A binder at this site must cover exposed hydrophobic side chains without stranding the charges and backbone polar groups beside them. The target was a DUF4258 domain-containing protein from a Candidatus Bathyarchaeota archaeon, and the binder was an antibody Fv. All structures and binding outcomes here were computed, not measured.

Target: MIKYSIHARDKLKLLSEFSIDESIVEKSLIEPNEVYYDSLLSSPIAVKKLNEDAGVIIAFVKEDKDIKVLTIYYTTKLNKVVDAKIRSGRWIKVG

Starting antibody: VH: QVQLQESGPGLVKPSETLSLTCTVSGGSISSSGQFVGWIRQPPGKGLEWIGSIFVNGNTNYNPSLKSRVTISVDTSKNQFSLKMNSMTAADTAVYYCARNGQTTDRRGRRIVYLVLGYWGQGTLVTVSS VL: QSALTQPPSVSGAPGQRVAISCTGSSADIRSYFTPHWYQQLPRTAPKLLIYGSSNRPSGVPDRFSGSQSGTSASLVITGLQPEDEADYFCQSLLFLRMEYVFGTGTKVTVL

Backbone model:
């Protein structure tokens, strides 16, 4: 089951105008385009591309059998944001 | 050059607690994103991941072992510890520690990976009455 | 039963090509699959051989190559050498659970 933190719920309300809803978040967790580990948040990161320039970045944690979404971030500069996180050493690559 | 060394007793009695230490040398382990994993291999068998710890203390455990395993880190000593309670003969294995992999980009920046990039030589732990 | 299945053994003569498969069967593997490969020479610790499906660390000969298709991975050794006789393990991260899973292992015998 996918649960959402209070912060993630607030983010979904703000992101509804970009058509980012729970369905997109579920797809992003089940079928991500890229995955990372965020060493600052101590959490895995799922990245889903929505188009060539835009995507969704989801931080989450495992809670027993559930997944808790911690935050949701939407950007139209996906590659730039991801590259900056890798170059800073904050995001660890899976491979 | 990064090196890892496991240390601890080679013989443990049934029902007792295994305590192992992994010492990392040739580089600090205090950088963000660094982690150590513990893996074991029963004689003649495959590899089993026990658990991992990041230098910030965040841990992940093999669910089949979680109830009796504790992994910890002391960054001031470059040391990682494994404790496993209630040992049985089935826990006889070579125990390894392994550290994250990394590469260096063209600008000299370190890129850290979620792979077991550097391994210790392993230590045999026998559980025998 | 392991989420990553490998053949128990493969063999080849010196100079030949061998391939080792690694097949994921769990739902967690199907969500995201990034295989890594380790070589374990007799009586030694495992050594990272291939990471991120196809990347070779410094010092690994180019006769070792990795590839991936969906939830299946392949390690290929061309120009097989006597020193390649070892056990080979694939490994992946179960990303949604942050758990490491090793394959069942494959013994390579050089004839």
């Amino acid at each position: 089951m996918i649960k959402y933190s209070i912060h993630a719920r607030d983010k979904l309300k703000l992101l509804s105008e970009f058509s980012i809803d729970e369905s997109i978040v579920e797809k992003s967790l089940i079928e991500p385009n890229e995955v990372y580990y965020d060493s600052l948040l101590s959490s895995p990161i799922a990245v889903k591309k929505l188009n060539e320039d835009a995507g969704v970045i989801i931080a989450f944690v495992k809670e027993d059998k559930d997944i808790k979404v911690l935050t949701i971030y939407y950007t139209t500069k996906l590659n730039k944001v991801v590259d900056a996180k890798i170059r800073s050493g904050r995001w660890i690559k899976v491979g | 050059q990064v090196q890892l060394q496991e240390s601890g007793p080679g013989l443990v009695k049934p029902s007792e607690t295994l305590s192992l230490t992994c010492t990392v040398s040739g580089g600090s382990i205090s950088s963000s994103g660094q982690f150590v994993g513990w893996i074991r291999q029963p004689p003649g068998k495959g590899l089993e991941w026990i658990g991992s710890i990041f230098v910030n203390g965040n841990t992940n455990y093999n669910p089949s072992l979680k109830s009796r395993v504790t992994i910890s880190v002391d960054t001031s000593k470059n040391q990682f510890s494994l404790k496993m309670n209630s040992m049985t003969a089935a826990d006889t294995a070579v125990y390894y520690c392994a550290r994250n992999g990394q590469t260096t980009d063209r600008r000299g920046r370190r890129i850290v990976y979620l792979v077991l990039g550097y391994w210790g030589q392993g230590t045999l732990v026998t559980v025998s009455s | 039963q392991s989420a990553l299945t490998q053949p128990p053994s493969v063999s080849g003569a010196p100079g030949q090509r061998v391939a080792i498969s690694c097949t994921g069967s769990s739902a967690d593997i199907r969500s995201y699959f990034t295989p890594h490969w380790y070589q374990q020479l007799p009586r030694t610790a495992p050594k990272l051989l291939i990471y991120g499906s196809s990347n070779r660390p410094s010092g690994v000969p180019d006769r070792f190559s990795g590839s991936q298709s969906g939830t299946s991975a392949s390690l290929v050794i061309t120009g097989l050498q006597p020193e390649d006789e070892a056990d080979y393990f694939c490994q992946s991260l179960l990303f949604l659970r942050m758990e490491y899973v090793f394959g069942t292992g494959t013994k390579v015998t050089v004839l």

Antibody residues carry HC (heavy chain) or LC (light chain) and are numbered sequentially along each chain; unprefixed residues are the target's. Each trial was compared with the parent sequence, the best design up to that point.

## Trial 1

HC V112→D/LC Y32→F/LC N55→Y changed a CDR-H3 valine against I92, a CDR-L1 tyrosine against P32 and V35, and a CDR-L2 asparagine grazing G95. Binding-wise, the variant was predicted to be impaired. The pose shifted, and LC F32 traded P32 for G95. HC D112 kept the backbone hydrogen bond to K93, but its charge probably suited I92 poorly.

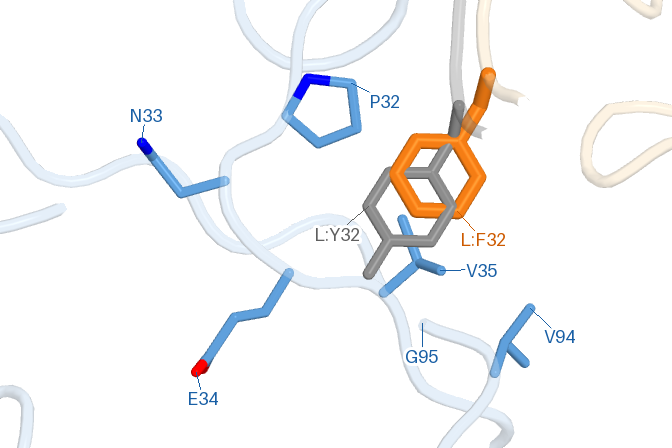
LC Y32→F near P32, V35 and G95, with the old side chain gray, the new one orange and target residues blue. Dashes in these pictures mark polar contacts in a single prediction; the description keeps to bonds found in a majority of the models.

## Trial 2

HC Y113→L/LC T34→W/LC L96→F replaced residues touching K93 and G95, V94, and F60 and I67, respectively. The substitutions reduced predicted affinity. LC W34 spread across P32, V35 and V94, but the pose moved and LC F96 left its hydrophobic partners, possibly outweighing that gain.

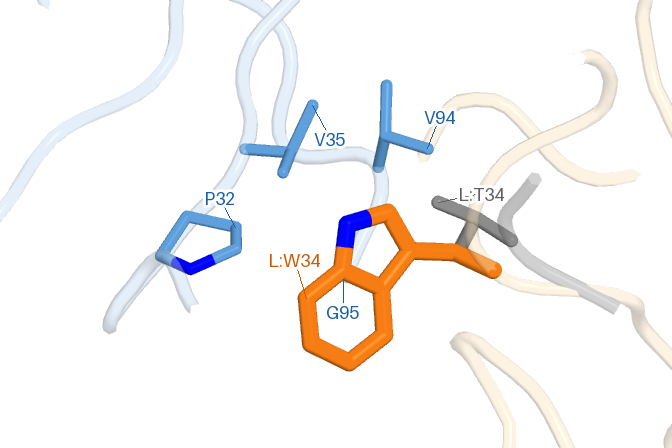
LC T34→W near P32, V35 and V94, with the old binder overlaid on the new pose.

## Trial 3

HC F54→S/HC I111→T/HC Y113→F altered a CDR-H2 ring against Y37 and CDR-H3 residues along K93. The set was predicted to underperform the parent sequence. The K93 contacts survived, but HC F113 lost G95. HC S54 was probably too small to cover Y37, although HC F35 now reached it.

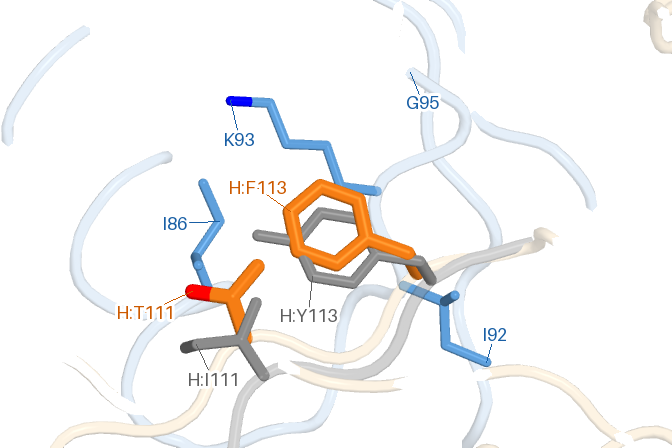
HC Y113→F/HC I111→T near I86, K93 and G95.

## Trial 4

Here HC N60→Y was examined, at a CDR-H2 position without lasting target contact. Predicted binding was enhanced, and the swap was carried forward. The new ring met Y37, probably burying more aromatic surface, although LC R97 lost a backbone hydrogen bond to K62.

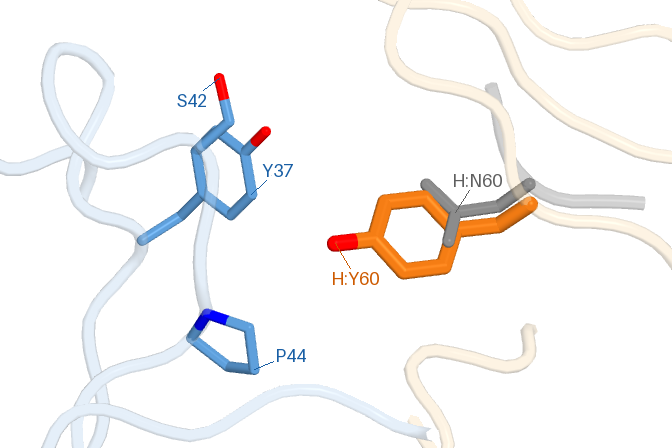
HC N60→Y near Y37, S42 and P44.

## Trial 5

HC S32→R/LC S31→A/LC Y51→V changed a CDR-H1 serine grazing S39, a CDR-L1 serine against I30 and a framework tyrosine grazing G95. The variant was a weaker predicted binder. HC R32 reached S39 and L40, LC A31 moved to P32, and LC V51 lost contact. HC Y60 exchanged its packing against Y37 for a hydrogen bond, perhaps a poor trade.

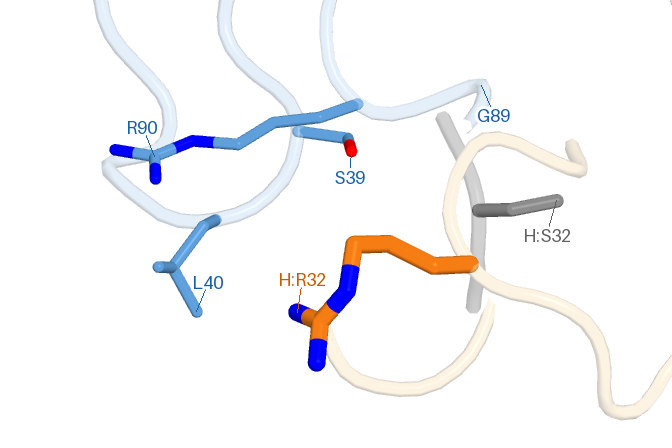
HC S32→R near S39 and L40.

## Trial 6

HC N56→D/LC S31→G/LC F95→Y changed a hydrogen-bond partner of S42, the serine against I30, and a CDR-L3 ring among V35, P44, I45, A46 and F60. Binding-wise, the model showed an improvement, and this became the parent sequence. HC D56 bonded to Y37 and S42. LC Y95 hydrogen-bonded to the L29 and I30 backbone while resting against P32 and V35, and LC G31 may have made room. The swaps' separate shares were unresolved.

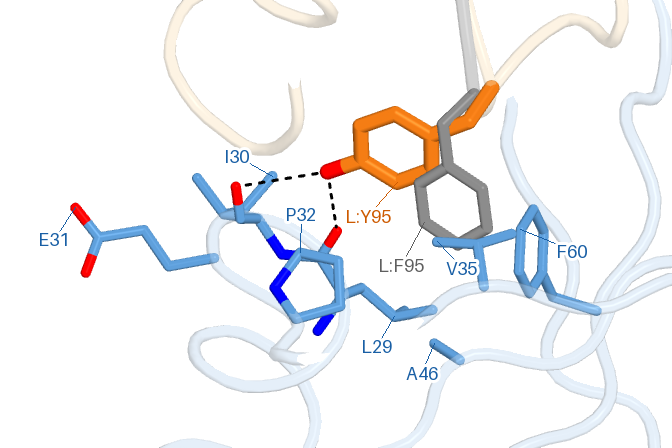
LC F95→Y near L29, I30, P32 and V35.

## Trial 7

LC L96→W enlarged the CDR-L3 leucine lying against F60 and I67. The substitution sharply reduced predicted affinity. Tryptophan kept I67 and reached L29 and I30, even bonding to the L29 backbone, but lost F60. Phenylalanine had also left F60, suggesting that rings fitted here poorly.

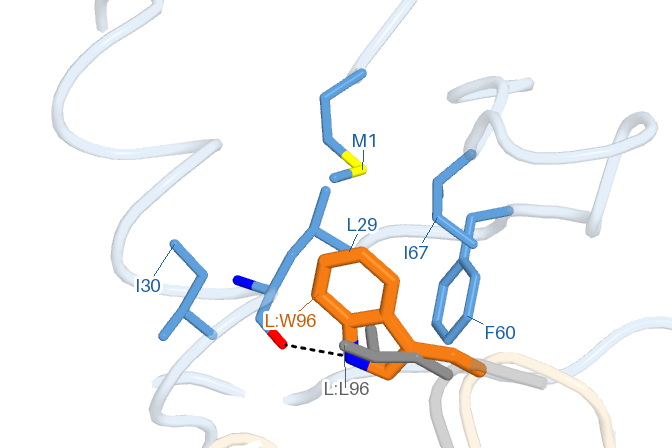
LC L96→W near L29, I30, F60 and I67.

## Trial 8

HC G33→N/HC V112→T/LC G31→S replaced a glycine skimming S39 and I92, the valine against I92, and a glycine skimming I30 to P32. The set fell behind the parent sequence in predicted binding. HC N33 hydrogen-bonded to S39 and G89, LC S31 bonded to I30, and HC T112 kept valine's contacts. The new bonds may not have repaid the cost of stripping water from polar groups.

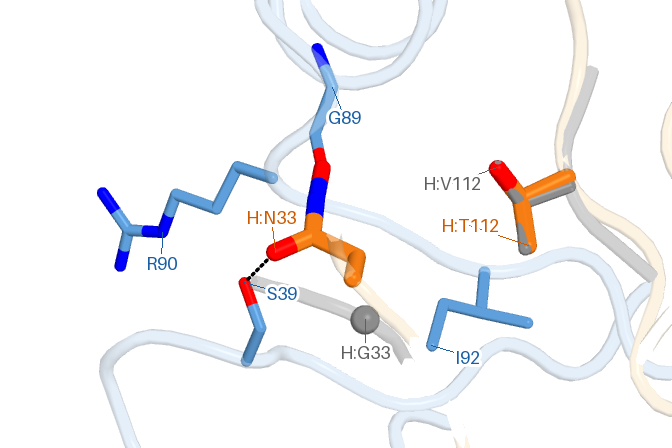
HC V112→T/HC G33→N near S39, G89 and I92.

## Trial 9

Here HC G33→I was examined alone, replacing the CDR-H1 glycine near S39 and I92. Predicted binding was essentially unaffected, and the parent sequence stayed. Isoleucine found no lasting partner, which probably explains its indifference, while HC Q34 reached I92.

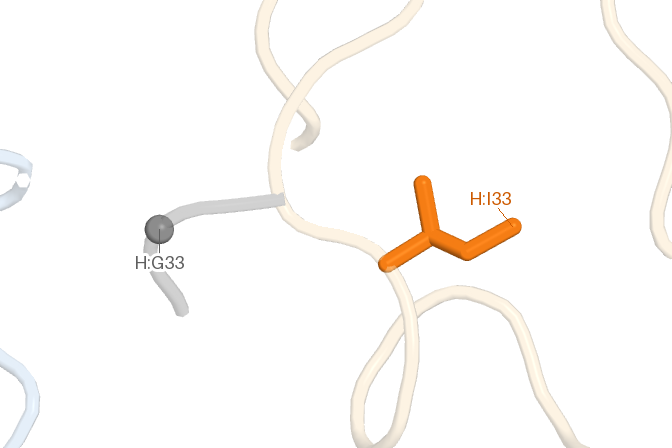
HC G33→I, with the old binder overlaid on the new pose and no target residue close enough to draw.

## Trial 10

HC F54→R/HC Y113→G/HC L114→D changed the ring against Y37 and I92, the tyrosine against K93 and G95, and the leucine covering I92 and V94. The variant was a far weaker predicted binder. It adopted a different pose, with HC R54 bonded to the L41 backbone and HC D114 no longer paired with K93. Charges probably could not replace the hydrophobic cover.

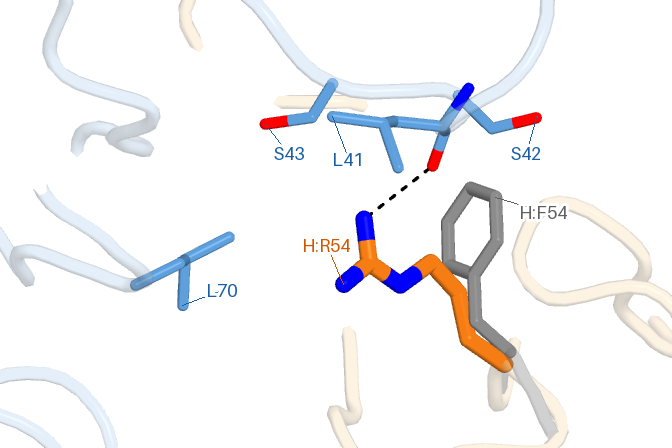
HC F54→R near L41 and S42, with the old binder overlaid on the new pose.

## Trial 11

HC Y60→F/LC G31→D/LC R97→L altered residues brushing Y37 and P44, brushing I30 to P32, and lying against K62, respectively. Binding-wise, the variant was predicted to be severely impaired. LC L97 kept K62, but the other replacements lost contact. Backbone hydrogen bonds from LC Y32 and LC Y95 disappeared, perhaps because aspartate near E31 disturbed CDR-L1.

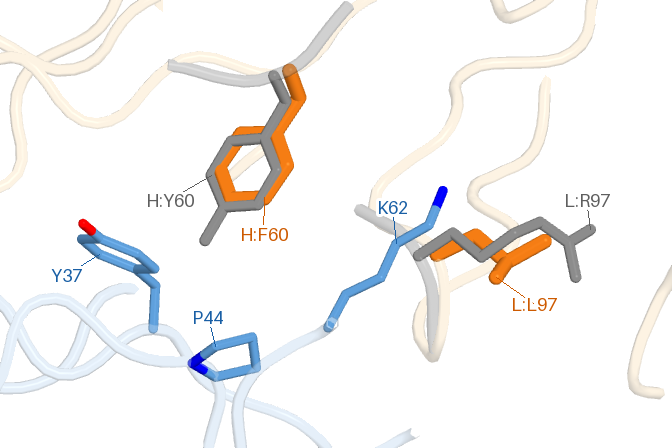
LC R97→L/HC Y60→F near K62, Y37 and P44.

## Trial 12

HC V112→Y/HC L114→N/LC T34→E changed the CDR-H3 residues covering I92 and V94, plus a threonine against G95. The substitutions greatly lowered predicted affinity. LC E34 formed a salt bridge with K93 and the backbone pairing held, but HC N114 lost I92 and LC Y32 lost its bond to V35. Poorer hydrophobic cover was a plausible cause.

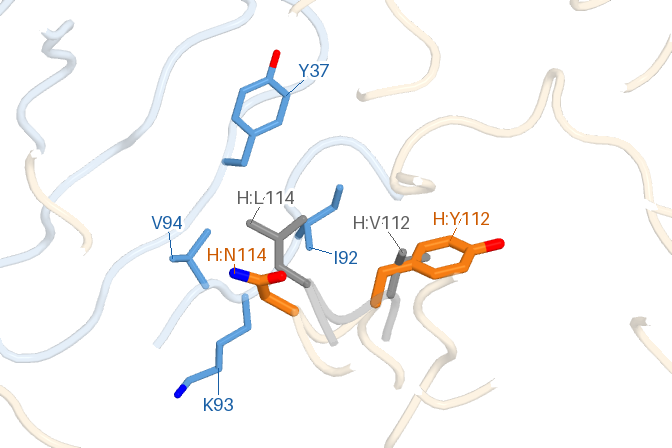
HC L114→N/HC V112→Y near I92, K93 and V94.

## Trial 13

LC Y95→M replaced the tyrosine bonded to the L29 and I30 backbone. It was predicted to underperform the parent sequence by far. Methionine retained only V35, and LC Y32 lost its V35 hydrogen bond too. This lone swap suggested that the ring and hydroxyl together anchored the light chain.

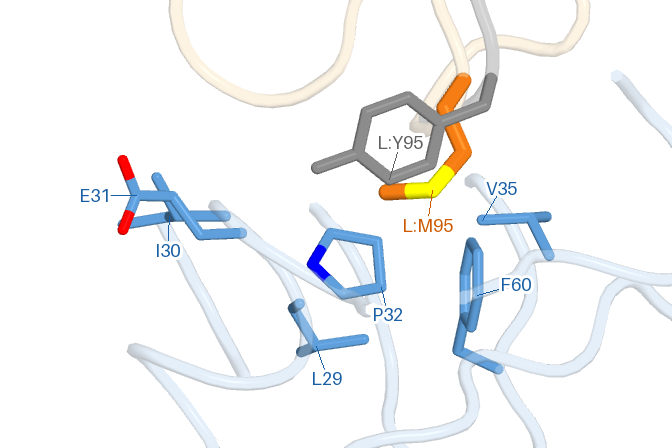
LC Y95→M near L29, I30, P32 and V35.

## Trial 14

Here HC F54→Y/HC D56→N/HC L114→N was examined, changing the ring against Y37 and I92, the partner of Y37 and S42, and the leucine over I92 and V94. Predicted binding was diminished. HC Y54 and HC N114 preserved their predecessors' contacts, while HC N56 lost its hydrogen bonds. That loss, or an amide against hydrophobic side chains, may have been responsible.

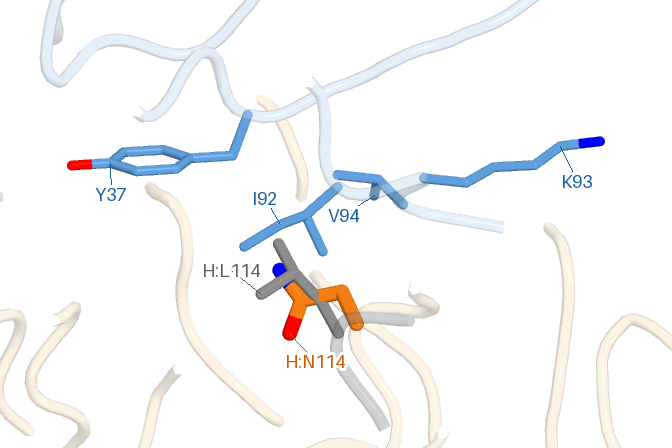
HC L114→N near I92, K93 and V94.

## Trial 15

HC F54→V/HC D56→E/HC Y60→Q changed CDR-H2 residues surrounding Y37. The variant was a much weaker predicted binder. HC V54 kept Y37 but lost I92, HC E56 made no hydrogen bonds, and HC Q60 lost contact. HC N58 also released Y37, suggesting that the loop's grip had loosened collectively.

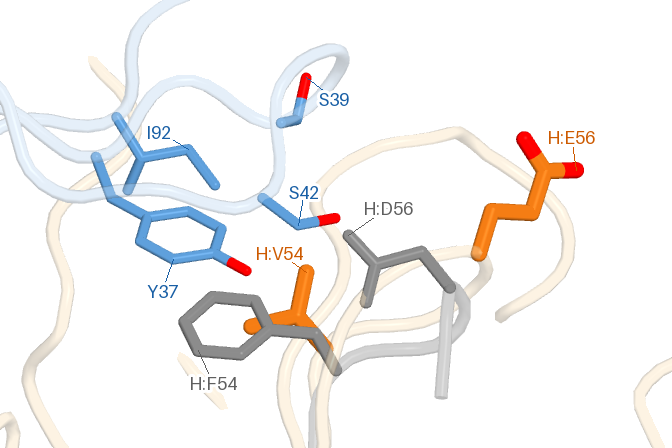
HC F54→V/HC D56→E near Y37, S42 and I92.

## Trial 16

HC I111→V/HC Y113→N/LC R97→S altered the CDR-H3 residues along K93 and the arginine against K62. Binding-wise, the variant was computed to be improved, and it became the parent sequence. HC V111 added I86, HC N113 hydrogen-bonded to the G95 backbone, and LC S97 only brushed K62. The new bond and reduced charge repulsion may both have helped, though neither was isolated.

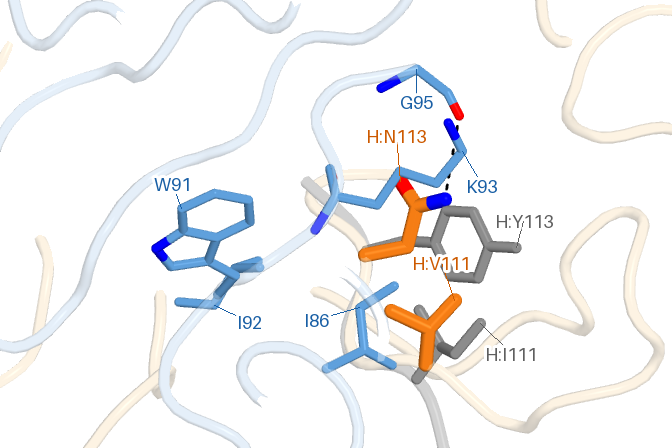
HC Y113→N/HC I111→V near I86, K93 and G95.

## Trial 17

HC F54→M/HC D56→H/LC T34→H replaced residues contacting Y37, S42 and G95, respectively. The substitutions were roughly neutral for predicted affinity and were not kept. HC M54 held Y37 and LC H34 held G95, while HC H56 lost contact. New contacts from HC F35 and HC Y60 to Y37 may have compensated.

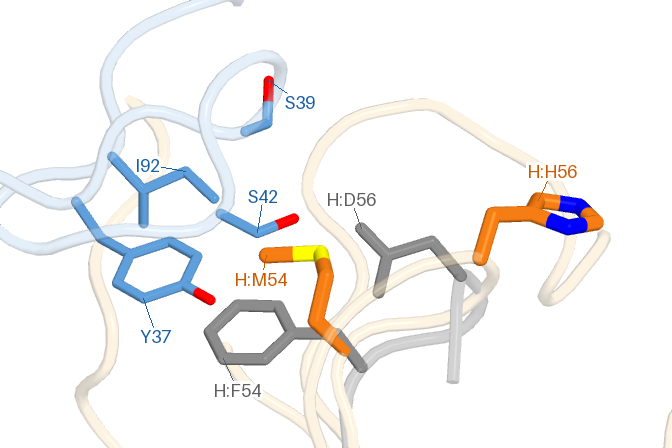
HC F54→M/HC D56→H near Y37 and S42.

## What the target wants

The best design came from trial 16 and was predicted to bind far better than the start. It carried HC N56→D/HC N60→Y/HC I111→V/HC Y113→N/LC S31→G/LC F95→Y/LC R97→S.

Final antibody: VH: QVQLQESGPGLVKPSETLSLTCTVSGGSISSSGQFVGWIRQPPGKGLEWIGSIFVDGNTYYNPSLKSRVTISVDTSKNQFSLKMNSMTAADTAVYYCARNGQTTDRRGRRVVNLVLGYWGQGTLVTVSS VL: QSALTQPPSVSGAPGQRVAISCTGSSADIRGYFTPHWYQQLPRTAPKLLIYGSSNRPSGVPDRFSGSQSGTSASLVITGLQPEDEADYFCQSLLYLSMEYVFGTGTKVTVL

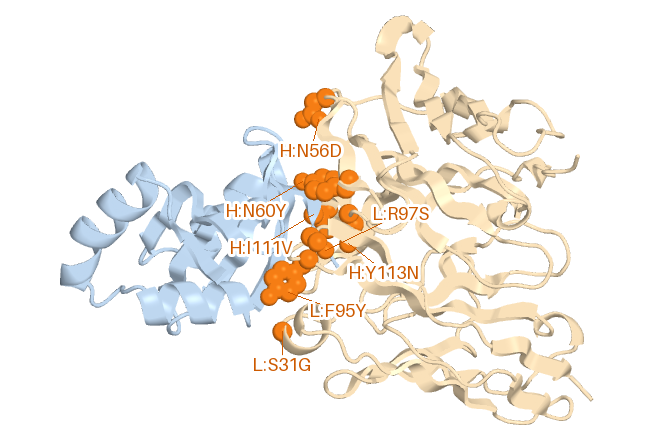
The final complex, target pale blue and binder pale orange, with side chains that differ from the start as orange spheres.

The predictions favored tyrosine at LC 95, bonding to the L29 and I30 backbone, and leucine at LC 96 against F60 and I67. Near Y37 they favored tyrosine over asparagine at HC 60, although its contact did not persist in the final model.

Evidence from combined swaps was less certain. It favored hydrophobic HC V112 and HC L114 covering I92 and V94 while pairing with the K93 backbone, a sizeable nonpolar residue at HC 54, and LC Y32 bonding to the V35 and V94 backbone. Small residues at LC 31 and LC 97, valine at HC 111, asparagine at HC 113 and the replaceable aspartate at HC 56 accompanied gains.

The predictions argued against large rings at LC 96, losing the LC 95 tyrosine, and polar or charged residues over I92 and V94. Added hydrogen bonds or salt bridges were no guarantee of better predicted binding.